Nanobody substitutions at the surface of a Bacteroidota acylphosphatase

The target was an acylphosphatase from Bacteroidota, and the binder was a 123-residue nanobody. All structures and binding outcomes described here were computed, not measured.

Target sequence: MKKTISIFVSGKVQGVCYRQSTKSRAIEFGITGFVQNLKNGNVHIIATGTDLQLSQLIEWCRHGPDAAIVQNVEVTEIPLQEFDSFKIIRF

Starting design: EVQLLESGGGEVQPGGSLRLSCAASGFTGHVISSSWYRQAPGKQREWVSTIYMEGRTSYAESVKGRFTISRDNAKNTLYLQMSSLRAEDTAVYYCAKVYYDDSLDDDEDSVYWGQGTLVTVKP

Predicted structure:
Amino acid sequence: MKKTISIFVSGKVQGVCYRQSTKSRAIEFGITGFVQNLKNGNVHIIATGTDLQLSQLIEWCRHGPDAAIVQNVEVTEIPLQEFDSFKIIRF
Amino acid sequence: EVQLLESGGGEVQPGGSLRLSCAASGFTGHVISSSWYRQAPGKQREWVSTIYMEGRTSYAESVKGRFTISRDNAKNTLYLQMSSLRAEDTAVYYCAKVYYDDSLDDDEDSVYWGQGTLVTVKP
Repeated sequence: MKKTISIFVSGKVQGVCYRQSTKSRAIEFGITGFVQNLKNGNVHIIATGTDLQLSQLIEWCRHGPDAAIVQNVEVTEIPLQEFDSFKIIRF
Repeated sequence: EVQLLESGGGEVQPGGSLRLSCAASGFTGHVISSSWYRQAPGKQREWVSTIYMEGRTSYAESVKGRFTISRDNAKNTLYLQMSSLRAEDTAVYYCAKVYYDDSLDDDEDSVYWGQGTLVTVKP
């Protein structure tokens, strides 16, 4: 049974390959959705997958890539959204 | 094609209120986020507020407590309720929407911009 979650990651998380690493892990875990940088310096992830898949991503997000310093990971379940792949969103 | 059209701008006295609207058409796919930006004469465009897919909002410090972003998904319309307006709020206001489009590569921008609506705060 698939769920969709919204993850907000705070800390030193931009400019440290966080988005690229998140995409790699999401694909490895079988998760679809997207990741983006926010204007406030945070990283935002929307992820759709099973409970097991999502738990793996959440745990990875608490550490991030080596250059990141993760201070907080806020997870909220939202209504199910379907995606074809996992993308990095740029703007 | 996606088109965004702002409306609701005009002249207002200091302390007054205006409600801006941004109507979207030609939309396909998920709206990831919707934002308001503004550009005063001779200044760089600056971020004002964003509403995200799940409904969470965020605001630039200069407008917190005075501006409220909202949306009506049934009408594909984004709003900015502005109150306690000041001279420094005078600007052209733009809406921007970021879409998840499965036909775009990671390298391509997913953001669309409106043409802008002028807000003038006069003495």

Residues are numbered sequentially along each chain, not by an antibody scheme. In the starting design, the binder's CDR2 loop lay against the target's strands, with Tyr52 on target Leu38, Glu54 hydrogen-bonded to target Ser6 and His44, and Arg56 in a salt bridge with target Glu74. From CDR1, His30 met target Gln81, Glu82 and Phe83, while Ile32 rested on target Phe34 and Ile89. CDR3 followed the target's C-terminal stretch: Tyr100 sat against target Phe34, Phe83 and Lys87, Asp106 paired with target Lys23, and Val98 and Val111 both touched target Phe91.

1. Ser110→Gln + Val111→Gly, both in CDR3, was computed to be favorable and became the best design so far. Ser110 had only grazed target Ile89, whereas Gln110 packed against it and formed a main-chain hydrogen bond with target Arg90. Gly111 gave up most of the valine's contact with target Phe91, but binder Ala96 now reached that ring. Glycine may have let the loop settle differently, though this trial could not separate the two substitutions.

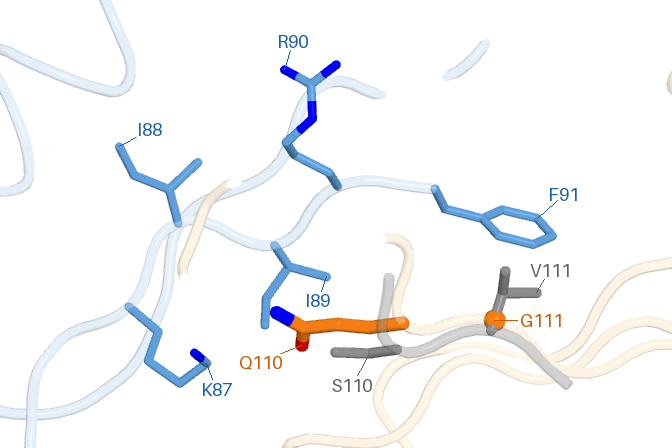
Ser110→Gln + Val111→Gly, with old side chains in gray, new ones in orange and target residues Lys87 to Phe91 in blue. Here and below, any dashes link polar atoms that lie close in one sampled model; some don't hold up in repeat predictions, and the text doesn't count them.

2. Gly111→Glu was expected to reduce affinity greatly and was not kept. The glycine had sat at the edge of target Phe91, and the variant could not be placed reliably on the target. A long, charged side chain may fit poorly beside that ring, but there were no new contacts to confirm this.

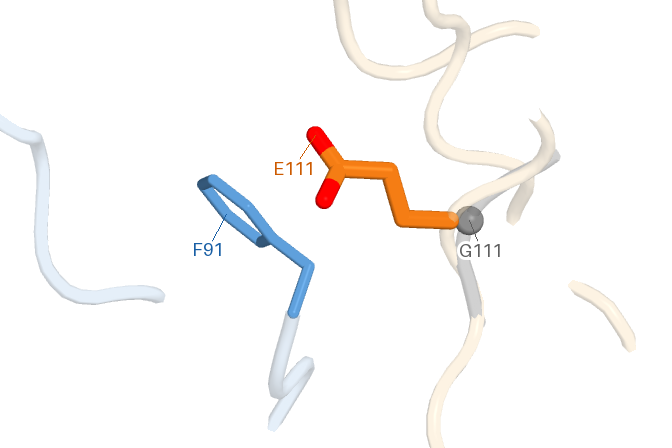
Gly111→Glu beside target Phe91.

3. His30→Tyr + Val98→Trp was computed to be strongly unfavorable and was dropped. His30 had hydrogen-bonded to target Gln81 and the backbone of target Glu82, and Val98 had rested on target Phe91. The variant had no dependable pose. Both side chains grew, so crowding was plausible, but either could have been responsible.

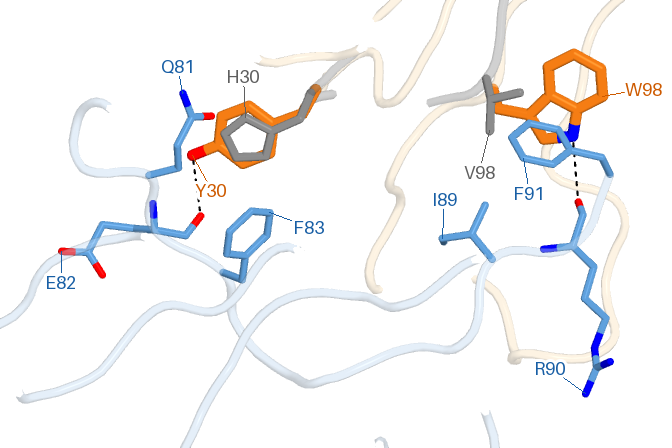
His30→Tyr + Val98→Trp with target Gln81 to Phe83 and Ile89 to Phe91.

4. Ser58→Asp, in CDR2, was expected to enhance affinity greatly and was carried forward. The serine had scarcely reached target Asn40, a loop residue, while the aspartate hydrogen-bonded to it. A carboxylate extends farther than a serine hydroxyl and readily accepts a hydrogen bond from an amide, which probably accounted for the gain.

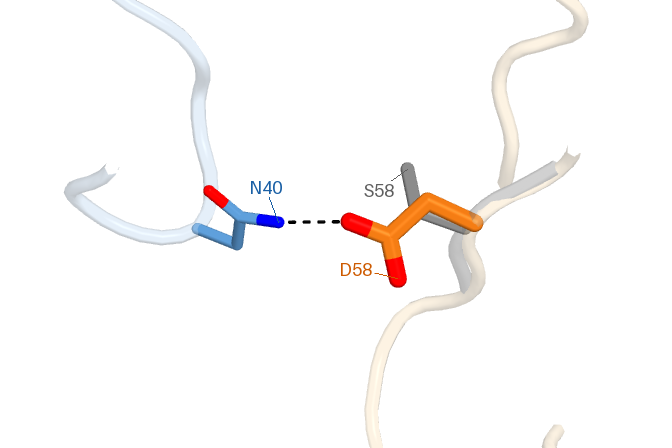
Ser58→Asp beside target Asn40.

5. Glu54→Asp was computed to be roughly neutral, so Glu54 stayed. The shorter acid retained the hydrogen bond to target Ser6 and the packing against target Ser6 and Phe8. It no longer reached target Ile78, and binder Tyr52 lost touch with target His44, apparently at little cost.

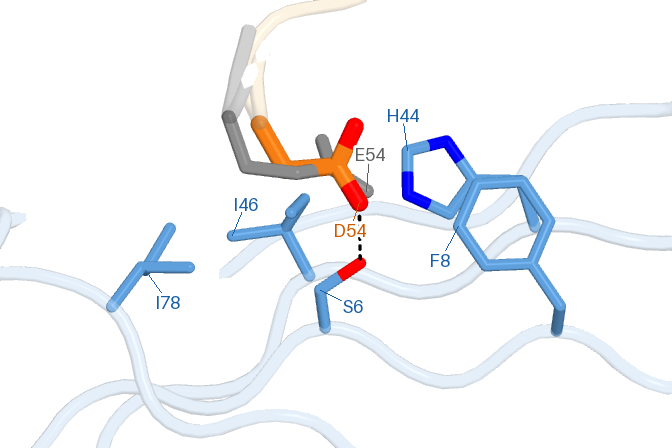
Glu54→Asp among target Ser6, Phe8, His44, Ile46 and Ile78.

6. Arg56→Leu + Val98→Ile was expected to give a weaker binder and was set aside. Leu56 still lay against target Phe8 but could not replace the arginine's salt bridge with target Glu74. Ile98 touched target Ile89 as well as Phe91, while binder Glu54 came away from target Phe8. The lost charge pair was a likely cost, although the extra bulk at binder position 98 may also have mattered.

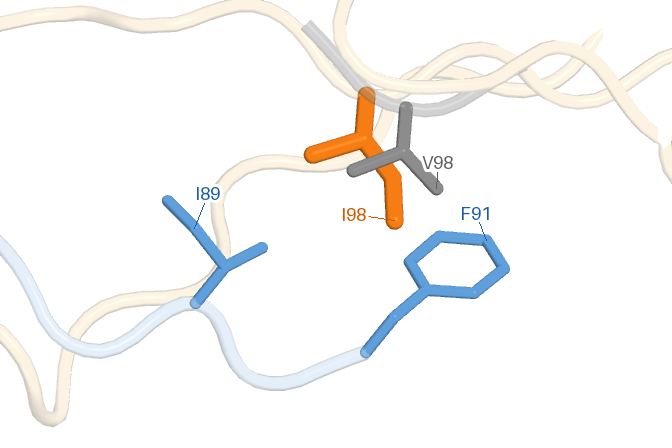
Val98→Ile with target Ile89 and Phe91.

7. Asp106→Pro, in CDR3, was computed to be unfavorable, and the aspartate was retained. It had formed salt bridges with target Lys23 and Lys87 and a hydrogen bond to the backbone of target Ile88. Proline preserved only the main-chain bond to target Arg90, and binder Leu104 lost its bond to target Lys87. The two lysines appeared to favor an acidic partner.

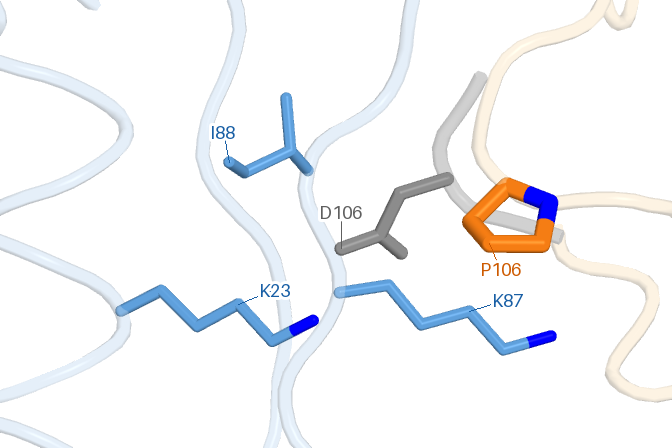
Asp106→Pro with target Lys23, Lys87 and Ile88.

8. Tyr52→Asn + Tyr112→Asn was expected to give a much weaker binder and was discarded. Tyr52 had covered target Leu38 and His44, whereas Tyr112, in CDR3, had made no consistent target contact. No trustworthy pose emerged. Losing the first ring may have removed useful packing, and losing the second may have unsettled the binder's own loop.

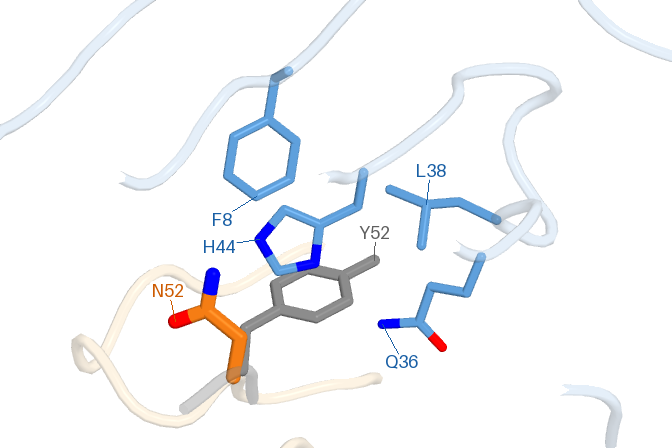
Tyr52→Asn, overlaid on the earlier design's pose, with target Phe8, Gln36, Leu38 and His44.

9. Glu54→Tyr was computed to be strongly unfavorable and was not adopted. The tyrosine stayed on target Ile78 but left target Ser6 and Phe8, hydrogen-bonding instead to target Gln81 and the backbone of target Pro79. Binder His30 and Tyr52 also lost some packing. Since aspartate had been tolerated here, the site seemed to prefer an acid that reached target Ser6, and new contacts elsewhere did not compensate.

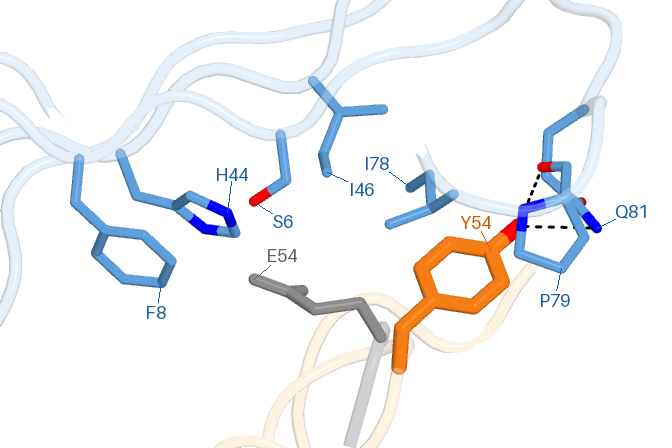
Glu54→Tyr with target residues including Ser6, Phe8, Ile78, Pro79 and Gln81.

10. Asp102→Pro + Gln110→Ser, both in CDR3, was expected to enhance affinity and became the best design so far. Asp102 had held a negative charge close to target Asp84. Proline packed against that residue instead, and binder Tyr100 gained a hydrogen bond to it. Binder position 110, back to its starting serine, kept its main-chain bond with target Arg90. Relief of charge repulsion was the likeliest explanation, although neither substitution was tested alone.

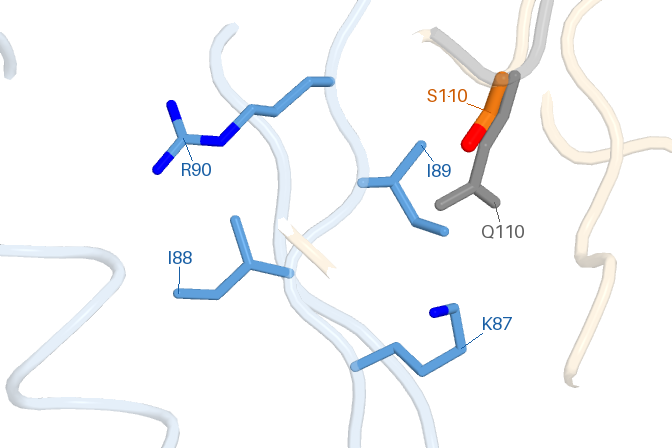
Gln110→Ser beside target Lys87, Ile88, Ile89 and Arg90.

11. Gly111→Glu, now tried on the updated design, was computed to be unfavorable, so the glycine remained. This time a pose was obtained, with Glu111 lying against target Phe91. However, binder Tyr37 lost contact with that ring, binder Trp47 left target Lys39, and binder Asp58 lost its bond to target Asn40. Making room for the glutamate may have shifted the neighboring face of the nanobody.

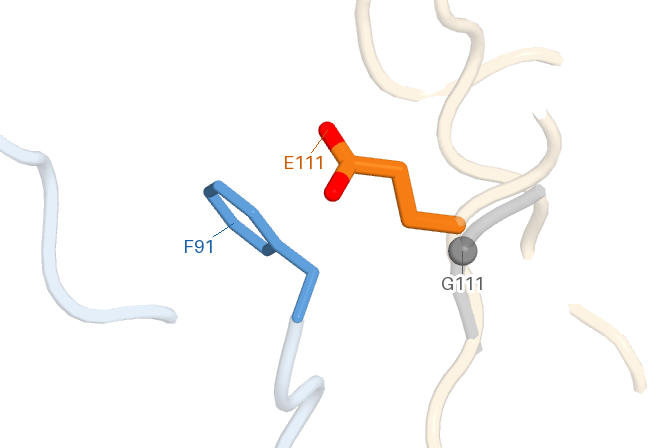
Gly111→Glu next to target Phe91.

12. Tyr52→Phe + Val98→Glu was expected to reduce affinity sharply and was rejected. Phe52 kept the tyrosine's packing against target Phe8, Leu38 and His44. Glu98 brought a carboxylate toward the hydrophobic target residues Ile89 and Phe91, and binder Asp106 lost its salt bridge with target Lys87. Taking a charge out of water is costly, which made Glu98 the stronger suspect, without ruling out a role for the missing hydroxyl.

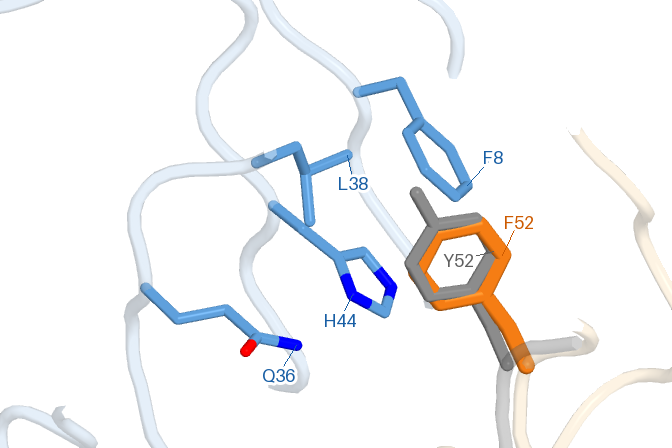
Tyr52→Phe among target Phe8, Gln36, Leu38 and His44.

13. His30→Ile + Ser110→Asn was expected to leave affinity about the same and was not carried forward. Ile30 still packed against target Gln81 and Phe83 but lacked the hydrogen bond to the backbone of target Glu82. Asn110 touched target Ile89 and, like serine and glutamine, bonded to target Arg90 through its main chain. Either both positions were tolerant or their effects canceled.

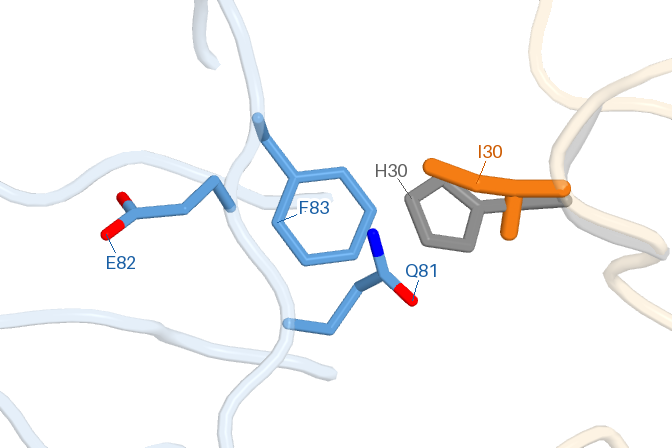
His30→Ile beside target Gln81, Glu82 and Phe83.

14. Glu54→Asp + Val98→Leu was computed to be about neutral, leaving the best design so far unchanged. Asp54 again held target Ser6 and Phe8, while giving up target His44 and Ile78. Leu98, like valine, contacted only target Phe91. As the aspartate alone had made little difference earlier, leucine seemed an acceptable replacement.

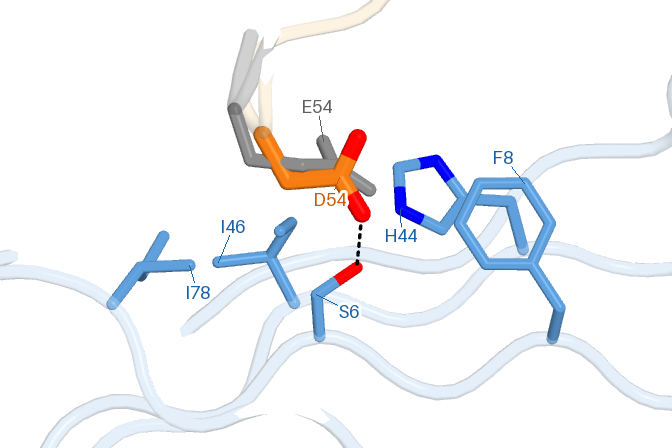
Glu54→Asp with target Ser6, Phe8, His44, Ile46 and Ile78.

15. Asp106→Tyr + Asp107→Glu was expected to give a weaker binder, and neither substitution was kept. Tyr106 merely brushed target Ile88, with none of the aspartate's hydrogen bonds or its salt bridges to target Lys23 and Lys87. Binder position 107 hardly met the target as either acid. Together with the proline result, this pointed to the loss of Asp106 as the probable cause.

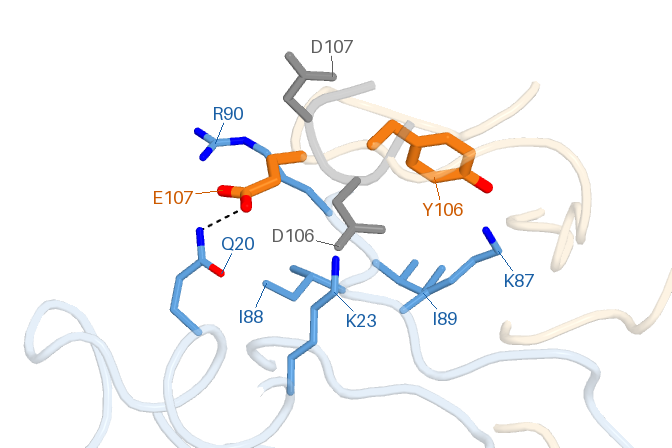
Asp106→Tyr + Asp107→Glu with target Gln20, Lys23 and Lys87 to Arg90.

16. Val98→Met was computed to be strongly unfavorable, and the valine stayed. Methionine reached target Ile89 in addition to Phe91, while packing was lost between binder Met53 and target Phe83 and between binder Asp106 and target Lys87. These modest changes did not fully explain so large an effect. Because the similarly sized leucine had been tolerated, shape or reach may have mattered more than volume.

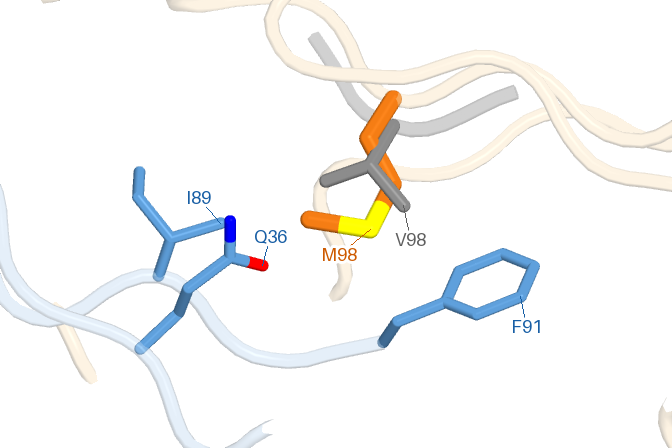
Val98→Met with target Gln36, Ile89 and Phe91.

The best design overall came from trial 10 and was expected to be a much stronger binder than the start. It carried Ser58→Asp + Asp102→Pro + Val111→Gly, with position 110 restored to serine.

Final design: EVQLLESGGGEVQPGGSLRLSCAASGFTGHVISSSWYRQAPGKQREWVSTIYMEGRTDYAESVKGRFTISRDNAKNTLYLQMSSLRAEDTAVYYCAKVYYDPSLDDDEDSGYWGQGTLVTVKP

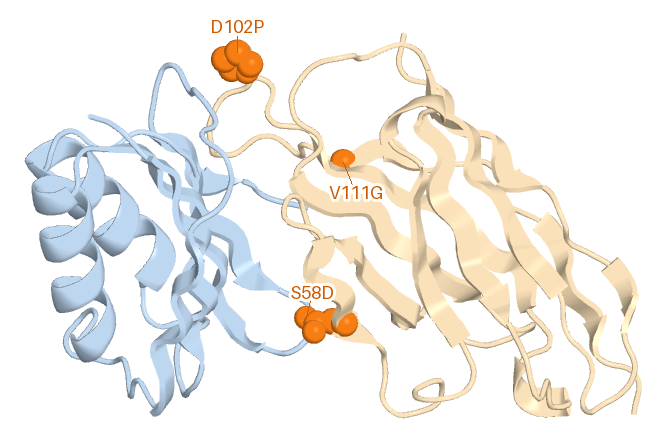
The whole final complex, with the target in pale blue, the binder in pale orange and the side chains that differ from the start as orange spheres.

Taken together, the predictions favor binder acids placed at specific polar partners: Asp106 at target Lys23 and Lys87, Asp58 at target Asn40, and glutamate or aspartate at position 54 beside target Ser6. With less certainty, because the evidence came from paired substitutions, they favor Arg56 opposite target Glu74, an aromatic ring at position 52 over target Phe8, Leu38 and His44, and an uncharged residue such as Pro102 beside target Asp84. Binder Ile32, Met53 and Tyr100 covered the hydrophobic patch around target Phe34, although they were never varied.

Around target Phe91, the predictions favor valine or leucine at binder position 98 and glycine at 111. Binder position 110 appears more permissive, probably because it bonds through its backbone. They argue against tyrosine at binder position 54, methionine at 98, glutamate at 111 and removal of the acid at 106. Tryptophan, glutamate and isoleucine at 98 are also suspect, though each was tried only alongside another substitution.